Scientist: What surface does this nanobody cover on its target, a PIN domain-containing protein?

Colleague: A patch of helices and adjoining loops, where aromatic and aliphatic side chains lie among charged ones. The structures are models, and every verdict on binding is a prediction from the modeled interface, not a measurement.

Scientist: The target sequence is: MLLVLDASVVTKWFKKEKFTDAALKIREEFRKGEHELIVPDLVLYEISNAMRYDESFTPEMIKDSQDSLMDMEMEIVTPTREILKNSVDIAEEREITIYDASYMALAELIEATLITADGKLFEEIKDMSFVQFISEFNDK

The starting nanobody, numbered sequentially rather than by an antibody scheme, is: EVQLVESGGGQVETGGSLRLSCQASGSTDLISFVAWFRQRPGKEREFVATIFHFIDLATYGSSVKGRFTISRDNAKSTVYLQMNSLKPEDTAVYYCYANALDGNSWGQGTQVTVSS

Computed backbone of the complex, before any changes:
Amino acid sequence: MLLVLDASVVTKWFKKEKFTDAALKIREEFRKGEHELIVPDLVLYEISNAMRYDESFTPEMIKDSQDSLMDMEMEIVTPTREILKNSVDIAEEREITIYDASYMALAELIEATLITADGKLFEEIKDMSFVQFISEFNDK
Amino acid sequence: EVQLVESGGGQVETGGSLRLSCQASGSTDLISFVAWFRQRPGKEREFVATIFHFIDLATYGSSVKGRFTISRDNAKSTVYLQMNSLKPEDTAVYYCYANALDGNSWGQGTQVTVSS
């Protein structure tokens, strides 16, 4: 399947949290070639910042985690005019940030499924046909 | 919570090798990563190495990179620190540390002494 993951999912590869087992299953399925993973380059900054707020992560750990994400060979997408402009429309309609809307704009453009583990965000976007909450995706 | 027990410390000559073990028990399924720290006499604890529980990623402090290797065996709930090319300045008490969802844990420490 063609998947877009947001930072709420990718973060769980590095920290034991609610839904970490589901997030790790997606990662393993990608390593087996069962999924294609595409992410905005924004996700790299979001993950780095999340780790920085956890005092248990040393700067060295954060840098090596960045290398690990880059080495996974996920397709990392820079913004296009179309993604950016559609992000504005989604953010306005849903009253969410441009940062969050960029994940939906990317997923919609490439006809991918967006997987999120962010319950608050999901409440704003759950009626979009291409969005799934992580628990519902892995229960199949 | 997680309990940690270190072993494998001892005395070794300069240039020698030791392998430390850190065995975890309790809520080991809640661990995010395991790290080794060391405390030299009269100094504060310093970072040595970390290994993530779920992914094959390890990180090393600059003073040990290239000489030490951290690894894990999740079936045995054990993390290892292989210490090669040991120097007198590696003499310290080595502590195992676990970052986990239900709290962070330290082991009791194991002494490593490297003689000239």

The first step is I55Y in the binder's CDR2, where isoleucine rests against the target's F14. Would it be worth keeping?

Colleague: No, predicted binding declines sharply, and no reliable pose emerges. Tyrosine's ring may be too bulky to fit beside F14.

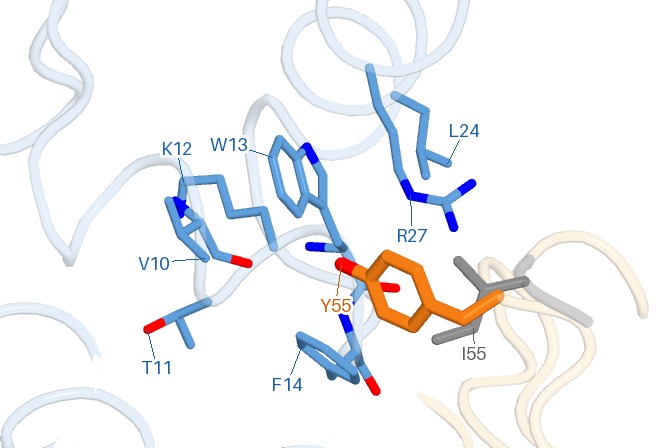
I55Y laid onto the earlier pose near target W13, F14 and R27, with the old side chain gray, the new one orange and target residues blue. In every panel, a dashed line is a polar contact in that particular model; the text goes by what most predictions agree on, which may be fewer bonds.

Scientist: Binder T50, also in CDR2, touches target M61. Does T50L push affinity up or down?

Colleague: Far down in the prediction, with no convincing complex. Leucine suits methionine chemically, so the trouble is probably its extra size or the lost hydroxyl.

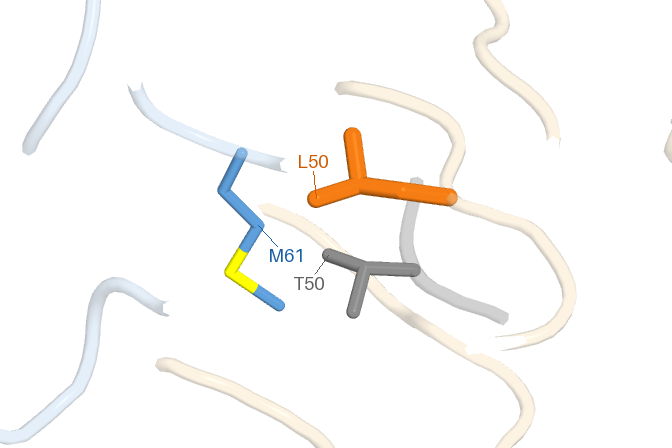
T50L beside target M61.

Scientist: Does I55D, replacing that isoleucine against target F14, make the association less stable?

Colleague: Yes, the modeled association becomes much less stable, and its geometry is uncertain. Aspartate likely puts a charge where the phenyl ring favors a nonpolar neighbor.

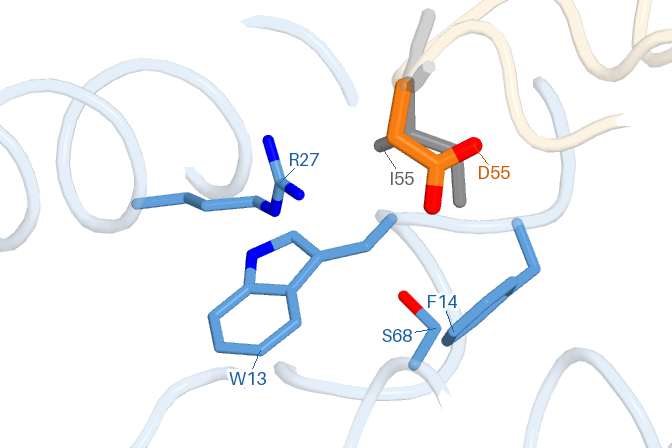
I55D laid onto the earlier pose near target W13, F14, R27 and S68.

Scientist: In the binder's CDR3, L101 only grazes target K16. Would L101E be worth adopting?

Colleague: Yes, predicted binding improves, and it enters the working design. The glutamate lies against target K16 and E17, though binder Y97 loses its hydrogen bond to target S56. An acid plausibly suits this lysine-rich loop, even without a clear salt bridge.

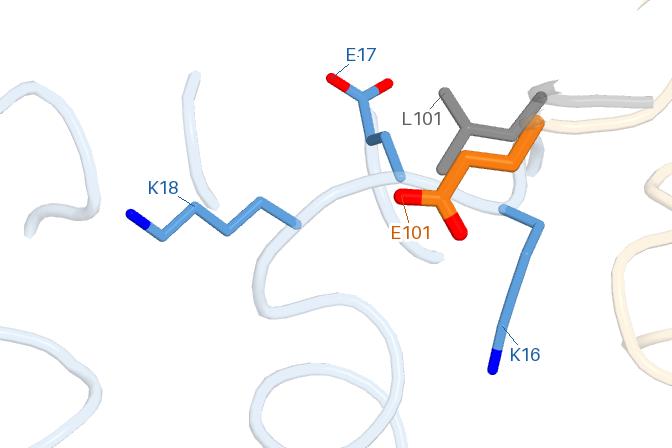
L101E with target K16, E17 and K18.

Scientist: Binder L57 in CDR2 now leans on target D64. Which way does L57Y move affinity?

Colleague: The prediction drops steeply, and the binder finds no dependable placement. A rigid ring may not fit against that helix.

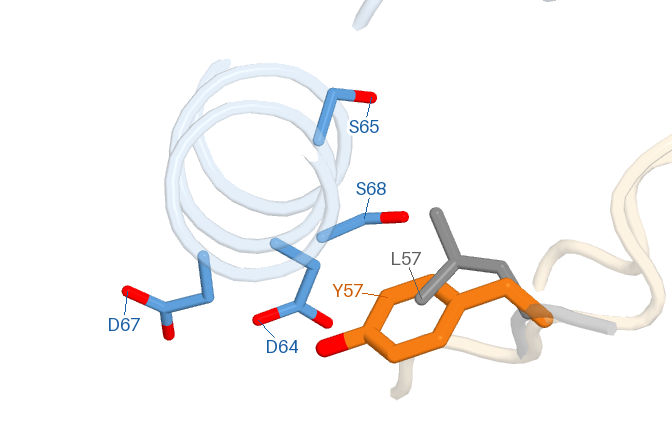
L57Y laid onto the earlier pose near target D64, S65, D67 and S68.

Scientist: Binder F54 in CDR2 contacts target K16, T20 and L24, and its backbone hydrogen-bonds to R27. Does F54K destabilize the complex?

Colleague: Yes, severely in the model, leaving no trustworthy pose. Lysine probably gives up nonpolar packing while bringing positive charge near K16 and R27.

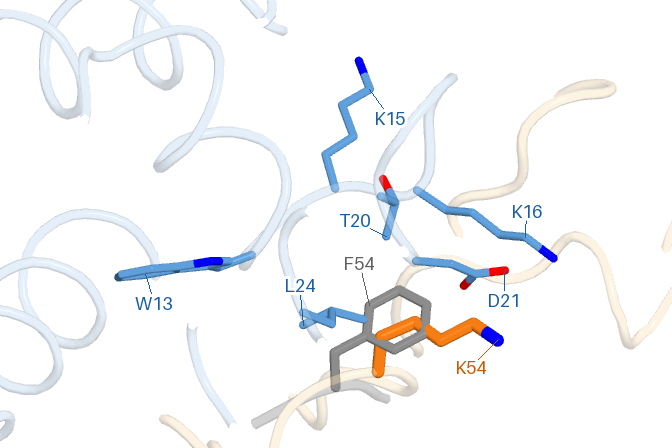
F54K among target W13, K15, K16, T20 and L24.

Scientist: Binder F33 in CDR1 sits against target S56, F57 and M61. Is F33L one to keep?

Colleague: No, computed binding falls a long way, with no credible docking. Leucine stays hydrophobic but may lack the broad face needed against F57 and M61.

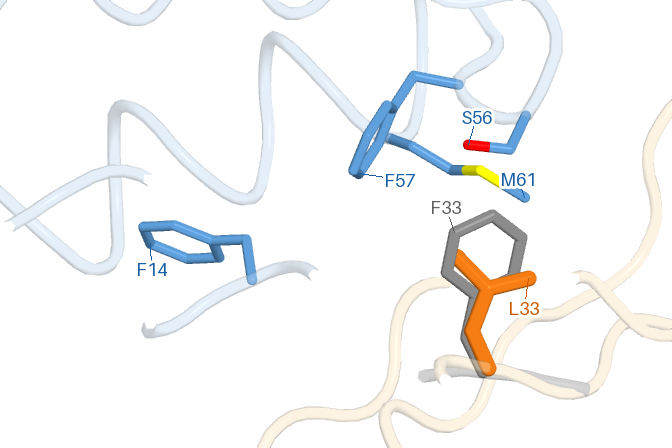
F33L near target F14, S56, F57 and M61.

Scientist: What is your opinion of F54L, replacing the ring against target K16, T20 and L24? Up or down?

Colleague: Up, by prediction, so it joins L101E in the working design. Leucine keeps those neighbors and adds W13 and K15, although the backbone bond to R27 no longer appears. Elsewhere, binder F37 gains contact with target T58, binder F47 with target M61, and binder I55 with target W13. A smaller side chain that is still nonpolar may let the whole binder settle closer.

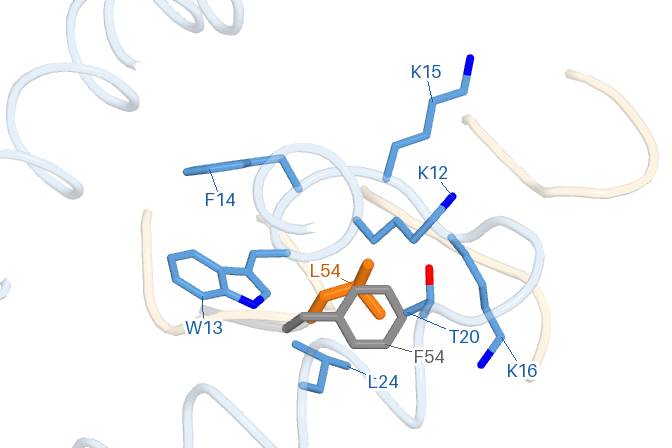
F54L among target W13, K15, K16, T20 and L24.

Scientist: Binder L57 now meets target D64 and S68. Does L57V loosen the association?

Colleague: Yes, it is predicted to be far less stable, with no well-defined pose. Valine may fall short of the helix. Since tyrosine also fares badly, leucine's particular length and shape seem to matter.

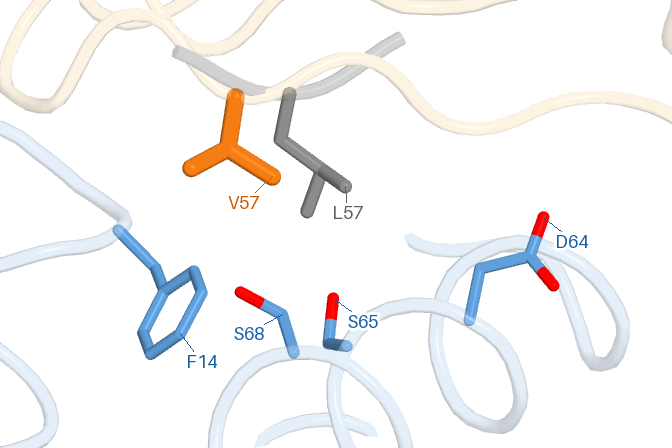
L57V near target F14, D64, S65 and S68.

Scientist: Binder T28 in CDR1 has no consistent contact with the target. Would T28V be worth having?

Colleague: Not especially; predicted binding barely changes, and threonine stays. Valine makes no lasting contact either, so the target presumably hardly senses the swap.

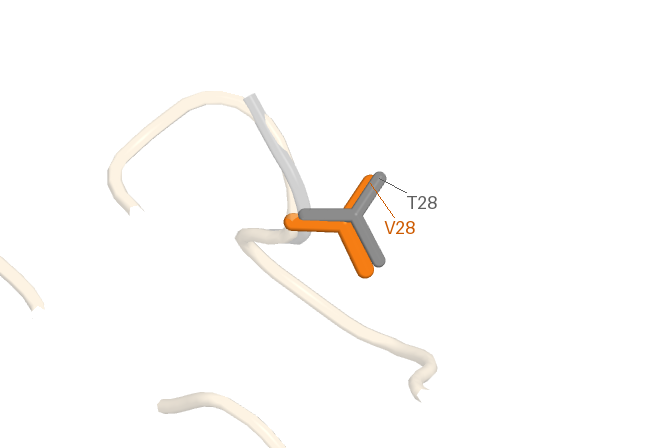
T28V, with no target residue close enough to draw.

Scientist: The next step tries F33L on the updated working design, where the ring still meets target S56, F57 and M61. Does affinity rise or fall?

Colleague: It again falls heavily in the model, without a reliable pose. The edits at binder positions 54 and 101 apparently cannot compensate for losing the ring.

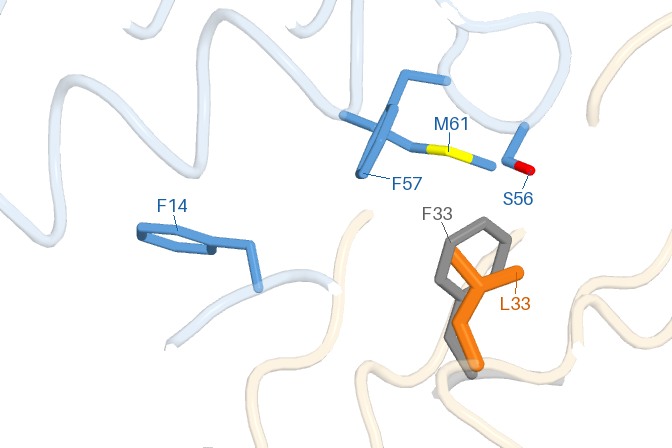
F33L in the updated design, near target F14, S56, F57 and M61.

Scientist: Binder T50 still touches target M61. Is the complex less stable with T50F?

Colleague: Yes, much less, the prediction says, and the placement is unresolved. Like leucine, phenylalanine is larger and lacks the hydroxyl, so crowding is a likely cause, though the two effects cannot be separated.

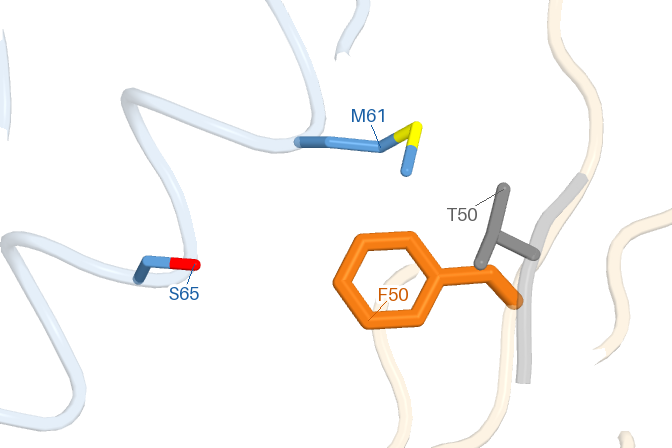
T50F near target M61 and S65.

Scientist: Binder A58 in CDR2 just brushes target D64. Should A58K be kept?

Colleague: Yes, predicted binding improves, and the working design takes it. Lysine also only brushes D64, so the contacts don't explain the gain. Longer-range attraction to the acidic E60 and D64 is one possibility.

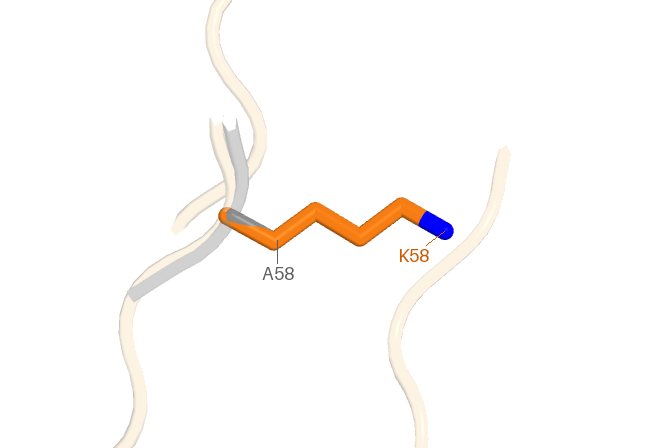
A58K, with no target residue near enough to be shown.

Scientist: Where does F33V send affinity, replacing the ring against target S56, F57 and M61?

Colleague: Well down in the prediction, with no convincing bound arrangement. Valine is smaller even than leucine and probably leaves more of that space empty.

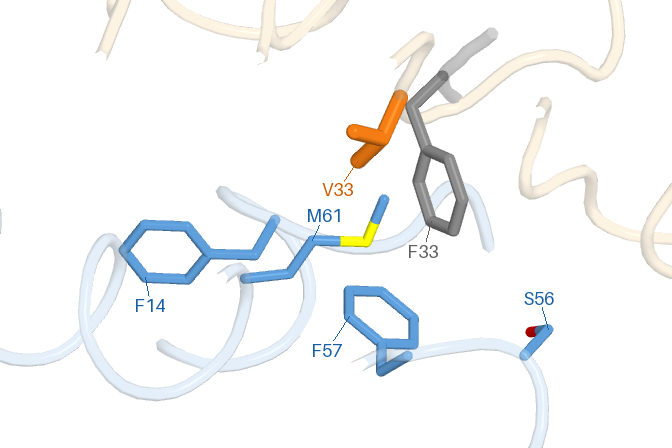
F33V near target F14, S56, F57 and M61.

Scientist: Binder I55 now contacts target W13, F14 and R27. Does I55Y weaken the association in this setting?

Colleague: Yes, modeled stability drops greatly, and again no pose is dependable. Taken with the aspartate result, this suggests a snug spot that favors a compact, nonpolar side chain.

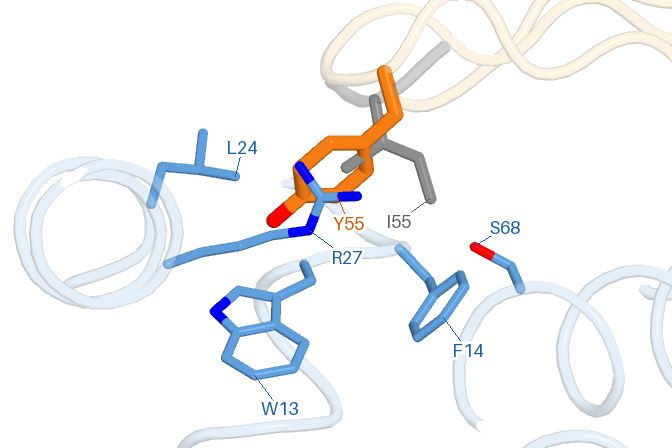
I55Y laid onto the preceding design's pose near target W13, F14, L24 and R27.

Scientist: Which design comes out best overall?

Colleague: The one carrying F54L, A58K and L101E. It has a confidently modeled interface and is predicted to bind far better than the start. Its sequence is: EVQLVESGGGQVETGGSLRLSCQASGSTDLISFVAWFRQRPGKEREFVATIFHLIDLKTYGSSVKGRFTISRDNAKSTVYLQMNSLKPEDTAVYYCYANAEDGNSWGQGTQVTVSS

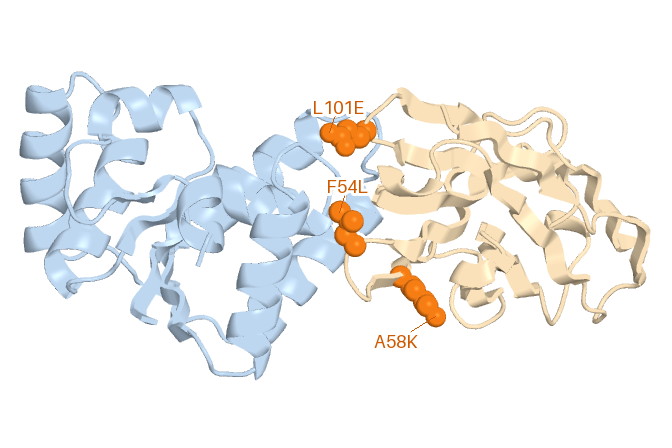
The final complex, with the target pale blue, the binder pale orange and the side chains changed by F54L, A58K and L101E as orange spheres.

Scientist: So what does this target want from a binder?

Colleague: The predictions favor a closely fitted, mostly nonpolar center. Binder F33 and F52 cover target F57 and M61, and position 33 seems to need its ring. Binder T50 suits the space by target M61. Leucine at binder 54 and isoleucine at 55 serve the patch around target W13 and F14, while binder L57 fits along target D64, S65 and S68.

Around the edge, the models favor glutamate at binder 101 near target K16 and, for less clear reasons, lysine at binder 58. Binder S32, T59 and N99 hydrogen-bond to the target's K16 backbone, D64 and S56 respectively, and framework F37 and F47 cover target T58, though none of these is tested by an edit.

The predictions argue against lysine at binder 54, aspartate or tyrosine at 55, larger hydrophobic residues at 50, smaller aliphatic ones at 33, and either tyrosine or valine at 57. Hydrophobicity alone does not appear to be enough here; the shape has to match too.